A minibinder against a Pseudomonas DNA-cytosine methyltransferase

The binder covers a largely helical surface, rich in aromatic side chains, near the N-terminal end of the target sequence. The target is a DNA-cytosine methyltransferase from Pseudomonas, possibly a single domain of it. All structures here are predictions, and each outcome is a computed assessment of the interface, not a measurement.

Target sequence: MDWIKAKDFDKASQAFTAFLRKYPNSSYAGNAQYWLGEVNLAKGDLQGAGQAFAKVSQQYPKHAKVPDSLYKLADVERRLGHTDKVKGILQQVVAQYPGTSAAQLAQRDPQRL

Starting binder, 86 residues: MSEKEEKEAERIVHRAALYVALRIFLPRKAEENGLTSEEALRFLRRLMRRFKRFAREHFEGDEERAREAIEIIEEAFDEVAAEIRR

Co-folded model of the target and the binder:
């Protein structure tokens, strides 16, 4: 079953990159940055996914997607074998973003401990 | 940013997110869960109906925009369905 094409990843990345270029100050800029992380993750580019997810908190620190992006960044670091970074990120999400879905997931994640 | 620019930005980002969901995430999730072609087709048809309902609600009062959105959704789902059948 070969229904995902390399062009679908490129088209998705281009759409969000163009969005960020045209609307860098939109309240949806953090959403676009988060989706770039998801696209990179789906195509197996762990380093690109980690860079994209990290930019959400770095460039849009007040954005609602920050807790989700941090949780996804922890997932990327886990796949890269960076266990100490995973623990730190999950602890940060629980401490700084209580009541969010990401905090609930991080709370139950055994790698937080 | 003006309110008109922010509404345009909202529409653009949500359309791109729907593209990712249809063309990347759903096919990958179906593949990861080992869905048969028939199961994947049923799942995609259910999702197509939900996206079309969302499009009609989102563009309520603008029948031309709703029709255009529905045609885009149907084309994308038909392409994925055809690939599943191969």
């Amino acid at each position: 079953m070969d229904w995902i094409k390399a062009k679908d990843f490129d088209k998705a990345s281009q759409a969000f990159t163009a969005f960020l270029r045209k609307y860098p100050n939109s309240s949806y800029a953090g959403n676009a940055q988060y989706w770039l992380g998801e696209v990179n993750l789906a195509k197996g580019d762990l380093q690109g996914a980690g860079q994209a997810f990290a930019k959400v908190s770095q460039q849009y620190p007040k954005h609602a997607k920050v807790p989700d992006s941090l949780y996804k960044l922890a997932d990327v670091e886990r796949r890269l074998g960076h266990t100490d970074k995973v623990k730190g990120i999950l602890q940060q999400v629980v401490a700084q973003y209580p009541g969010t879905s990401a905090a609930q997931l991080a709370q139950r994640d055994p790698q937080r401990l | 940013m003006s309110e008109k620019e922010e509404k345009e930005a909202e529409r653009i980002v949500h359309r791109a997110a729907l593209y990712v969901a249809l063309r990347i995430f759903l096919p990958r999730k179906a593949e990861e869960n080992g869905l048969t072609s028939e199961e994947a087709l049923r799942f995609l048809r259910r999702l197509m109906r939900r996206f079309k309902r969302f499009a009609r609600e989102h563009f309520e009062g603008d029948e031309e925009r709703a029709r255009e959105a529905i045609e885009i959704i149907e084309e994308a789902f038909d392409e994925v369905a055809a690939e599943i059948r191969r």

The starting binder lays its first helix across this surface. Binder E6 and E10 hydrogen-bond to the target's S26–Y28 stretch, while binder A9, I12, V13, A16, A17 and V20 cover a patch that includes target F16, F19, Y23 and W35. Binder R23 forms a salt bridge with target D8. Each design is made from the best one so far, called the template, and all replacements are in the binder.

The first design combines A9I, H14E, I24L and L44Y, and scores far below the template. In the template, binder A9 rests against target F19 and Y23, and binder I24 against target F9. Binder H14 only grazes target Y28, and binder L44, in the second helix, has no lasting contact. The new complex cannot be modelled reliably, so the loss cannot be traced to one replacement.

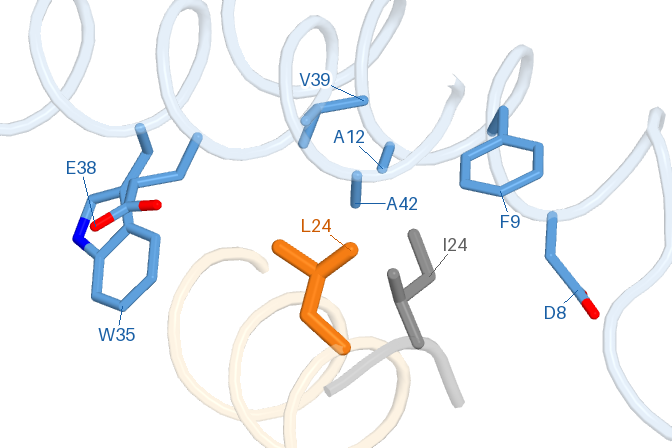
I24L is shown on the template's pose near target F9, W35 and V39, with the old side chain gray, the new one orange and target residues blue. Each close-up shows one of several predicted models, with close polar atoms joined by dashes; some don't hold up in repeat predictions, and the text doesn't count them.

R23Y, in the first helix, scores below the template. The arginine lies against target D8 and pairs with its negative charge, whereas the neutral tyrosine only brushes target A6. Losing that contact and its salt bridge is the likely cost.

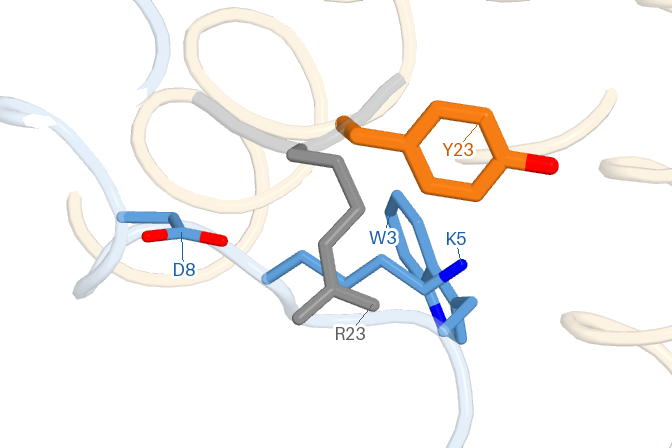
R23Y is shown with target W3, K5 and D8.

With E83S, in the third helix, the design scores about level with the template and is not kept. The glutamate only skims target W3 and K5, and the serine has no consistent partner. Target W3 trades binder V80 for binder A40, and binder E31 comes near the like-charged target D2. The glutamate appears to contribute little.

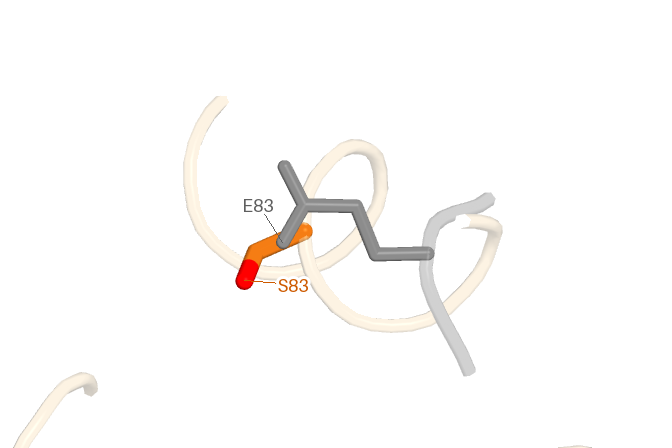
E83S is shown on the new pose, with no target residue close enough to draw.

E6A, R28F and A30W together score far below the template. Alanine cannot make the hydrogen bonds of binder E6 to target S26 and S27, nor phenylalanine that of binder R28 to the backbone of target A42. Tryptophan adds bulk where binder A30 meets target W3. Any of these could matter, but the binder's placement is too uncertain to tell.

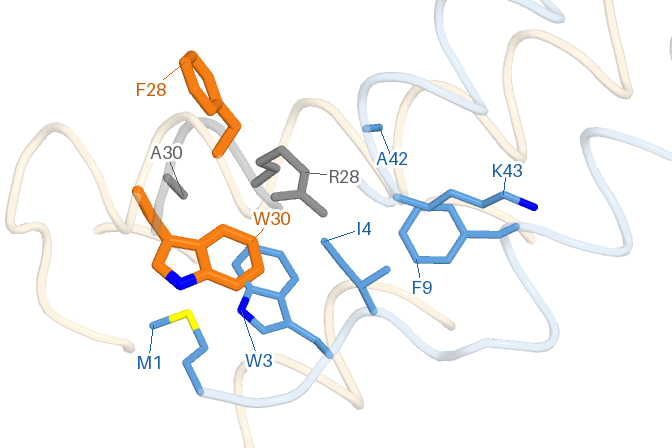
R28F and A30W are laid onto the template's pose near target W3, I4 and A42.

A design with E10V, R28K and E31K scores below the template. Binder V10 touches target F19 and Y28 but lacks the glutamate's hydrogen bond to the latter. Binder K28 loses the arginine's hold on target A42, and binder K31 a faint contact with target M1. The binder shifts, and its E6 no longer bonds to target S27. The added nonpolar contacts apparently do not repay the lost hydrogen bonds.

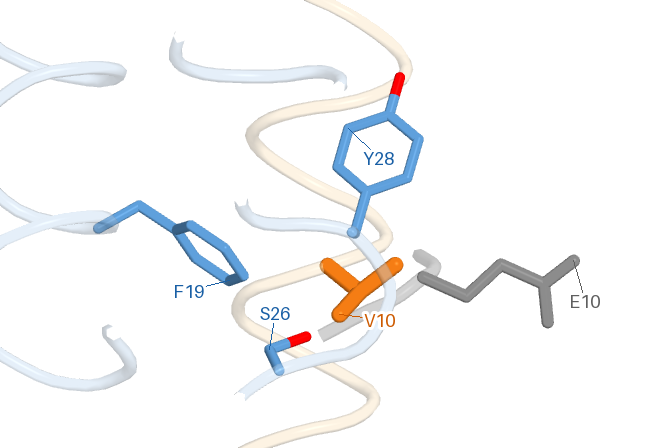
E10V appears beside target F19, S26 and Y28.

M1P, H14E and I24L put the design far below the template. Proline replaces the flexible methionine that lies on target Y23 and S26, and no dependable model shows what follows. The other two replacements also occur in the first design, which casts suspicion on the pair without separating them.

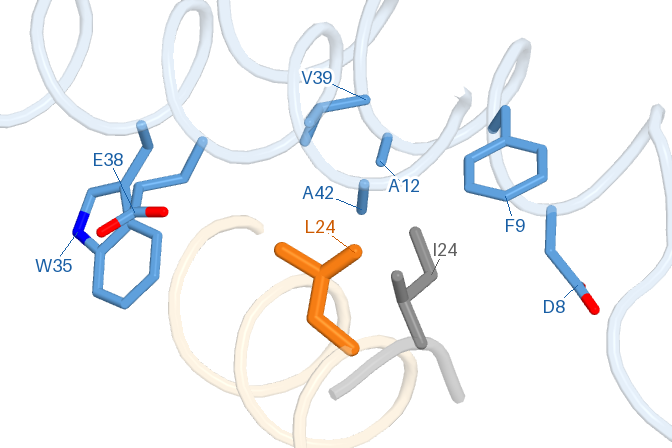
I24L is laid onto the template's pose among target F9, A12, E38 and A42.

The combination of E6S, A9I and Y19Q scores far below the template. Serine may be too short to reach target S26 and S27, and isoleucine may crowd target F19 and Y23. Glutamine removes a tyrosine that bonds to target D8 and leans on target K11 and A12. These remain guesses, since the prediction settles on no clear arrangement.

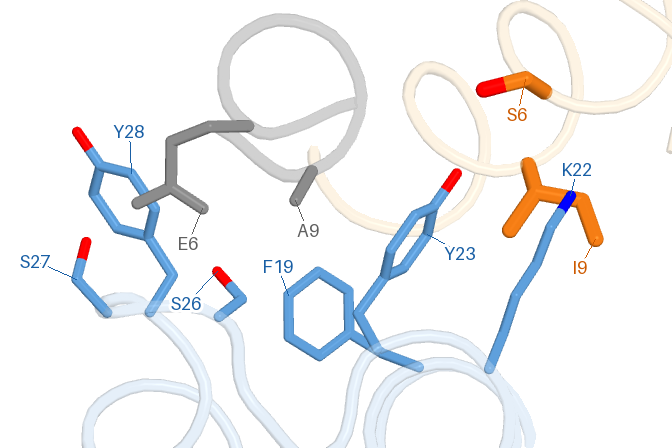
A9I and E6S are shown on the template's pose by target F19, Y23, S26 and S27.

I24V scores about the same as the template, which stays unchanged. Valine keeps the isoleucine's contact with target F9, although binder V80 loses touch with target W3. A slightly smaller side chain with the same branching near the backbone seems to serve equally well.

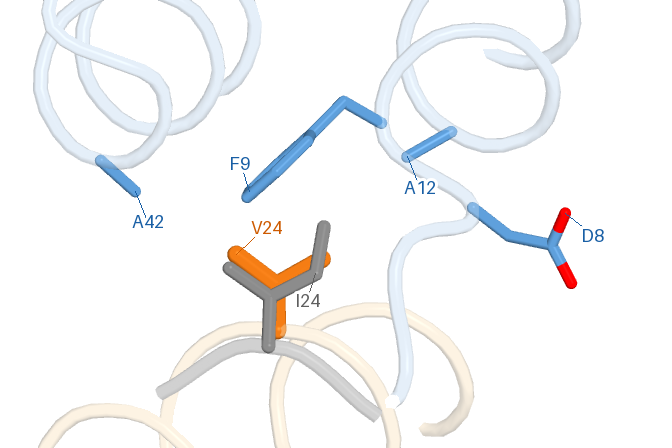
I24V is shown with target D8, F9, A12 and A42.

With V13S, P27L and E83K, the design scores far below the template. Binder V13 sits among target F19, Y28 and A32, a nonpolar setting that probably suits serine poorly. However, the design also replaces binder P27, which meets target W3 and I4, and reverses a charge near target K5. It yields no trustworthy complex, so the cause stays open.

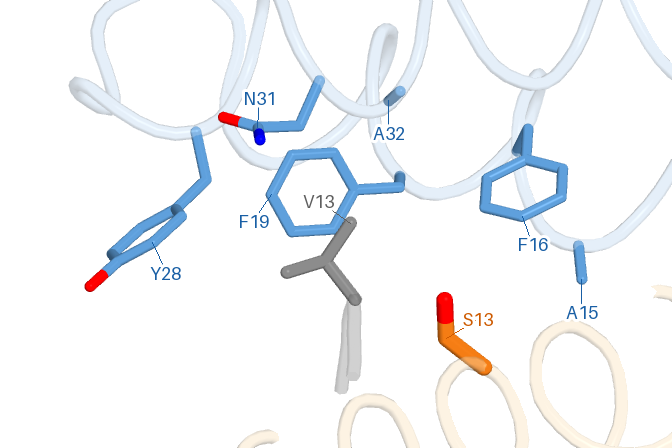
V13S is laid onto the template's pose near target F16, F19, Y28 and A32.

E75Y, in the third helix, scores above the template. The glutamate has no regular contact, but the tyrosine lies against target K5 and hydrogen-bonds to its backbone. The binder shifts, bringing its A16 onto target W3 and moving its Y19 from target K11 and A12 to target I4. A better grip on the target's N-terminal loop seems to outweigh the lost hydrogen bond between binder E10 and target Y28. This design becomes the template.

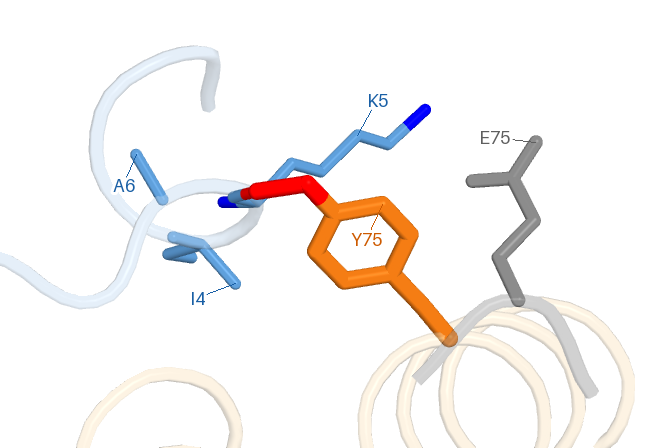
E75Y is shown on the new pose with target I4, K5 and A6.

E6F, A21G and R86Q together score above the template. Binder F6 exchanges hydrogen bonds to target S26 and S27 for packing against target F19, Y23 and S26, largely aromatic company that suits its ring. Binder G21 retains only a trace of the alanine's contact with target W35, and binder position 86 stays off the interface. Binder V13 and A17 also reach target F16, while binder E10 leaves target Y28. The new packing may explain the gain, though no replacement is tested alone. All three are carried forward.

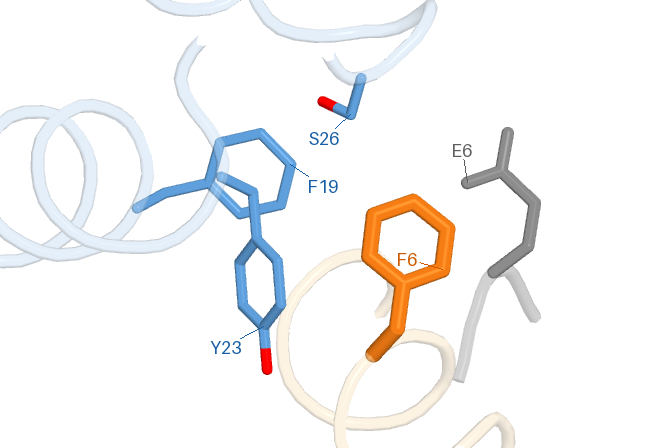
E6F is shown on the new pose beside target F19, Y23 and S26.

Making E5A, F6A and A17G leaves the design far below the template. Binder A6 loses the ring's contacts with target F19, Y23 and S26, and binder A5 a light touch on target K22 and Y23. Binder G17 hardly reaches target F16 and W35, and the pose shifts. Stripping away this much packing is the probable cause, and glycine may also loosen the helix.

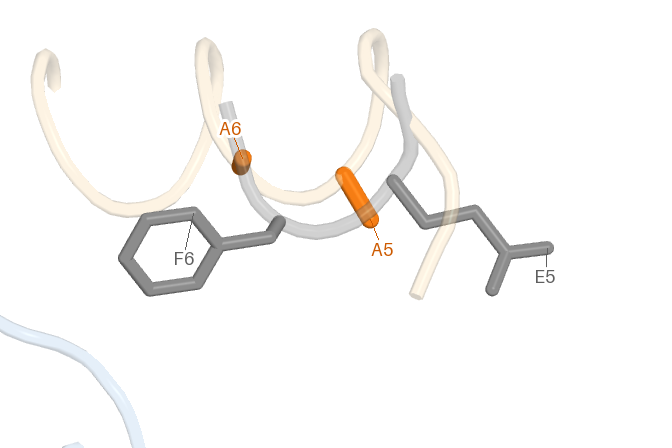
F6A and E5A are shown on the new pose, with no target residue near enough to draw.

I24F on its own scores far below the template. The isoleucine by now sits against target E38 and A42, and with phenylalanine the binder has no well-defined placement. Given that valine is tolerated in the starting binder, the rigid ring is plausibly too large for the space beside this target helix.

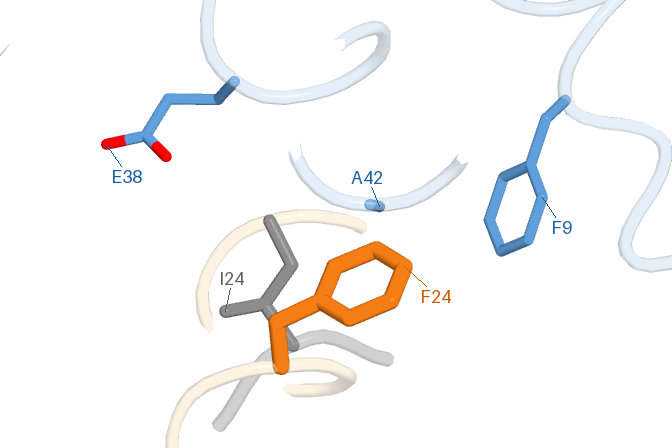
I24F appears with target F9, E38 and A42.

A design carrying A9I, A16P and E71P scores far below the template. Binder A9 faces target F19 and Y23, binder A16 faces target W3 and F16, and binder E71 has no stable partner on the target. No reliable complex emerges. Proline lacks the backbone hydrogen that a helix needs, so disruption of the first and third helices is a reasonable suspicion.

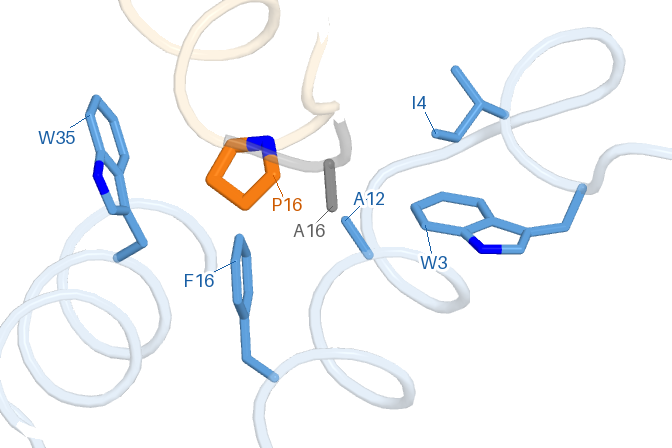
A16P is laid onto the template's pose near target W3, A12, F16 and W35.

The single replacement R23M scores far below the template. Here the arginine rests on target F9, without the earlier salt bridge to target D8, and the methionine design cannot be placed with confidence. Methionine could in principle pack on a ring too, so the contacts do not explain the size of the loss.

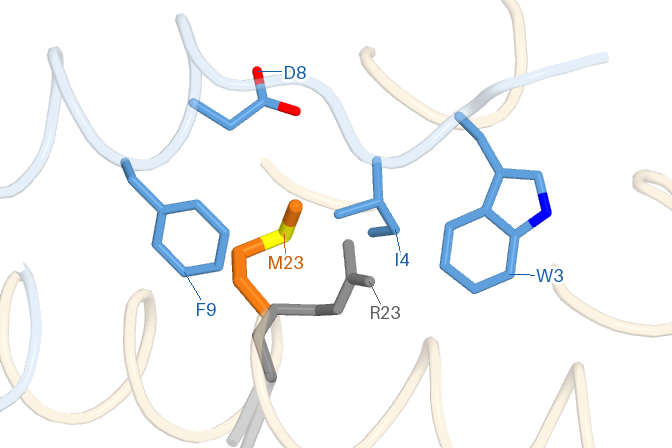
R23M is shown with target W3, I4, D8 and F9.

With F6E, H14E, A16Y and D78S, the design scores above the template and replaces it. Binder Y16 keeps the alanine's contacts with target W3 and F16 and extends to target I4, K11, A12 and A15. The restored binder E6 touches target Y23 and S26 but not F19, while binder E10 now meets target F19 and Y28 and hydrogen-bonds to target S26. Binder E14 lies on target Y28 as the histidine does, so it is acceptable in this setting, and binder position 78 remains out of contact. Filling the space between the target's loop and helix with tyrosine is the likeliest benefit, although its effect is not isolated.

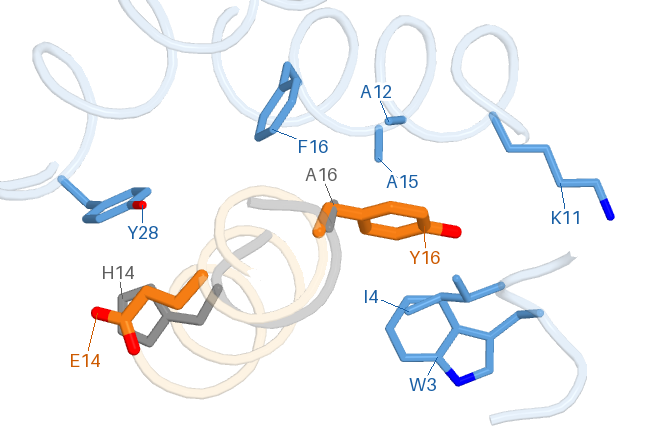
A16Y and H14E are shown with target W3, I4, K11, A12, A15, F16 and Y28.

This last design is the best overall and scores far above the starting binder, with a confidently predicted interface. It carries H14E, A16Y, A21G, E75Y, D78S and R86Q, with position 6 back at glutamate.

Final binder: MSEKEEKEAERIVERYALYVGLRIFLPRKAEENGLTSEEALRFLRRLMRRFKRFAREHFEGDEERAREAIEIIEYAFSEVAAEIRQ

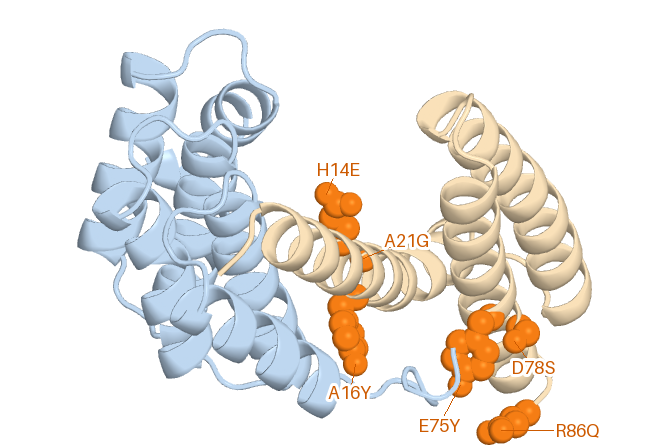
The whole final complex has the target in pale blue and the binder in pale orange, with side chains that differ from the start as orange spheres.

Against this target, the predictions favor an unbroken first helix that presents compact nonpolar side chains to the aromatic surface. Binder A9, V13 and A17 cover target F16, F19, Y23, Y28 and W35, and binder V20 and I24 continue onto target F9, E38, V39 and A42. Toward the target's N-terminal loop they favor tyrosines at binder positions 16, 19 and 75, which offer broad packing and, at the last two, hydrogen bonds to the target backbone. The evidence is clearest for Y75. Binder position 6 is best served by glutamate or phenylalanine, position 10 by glutamate, position 23 by arginine, and position 24 by isoleucine or, in the starting pose, valine.

The predictions argue directly against tyrosine or methionine at binder position 23 and phenylalanine at 24. Less certainly, because these occur only alongside other replacements, they disfavor alanine or serine at 6, isoleucine at 9, serine at 13, glycine at 17, leucine at 24 and new prolines within the helices.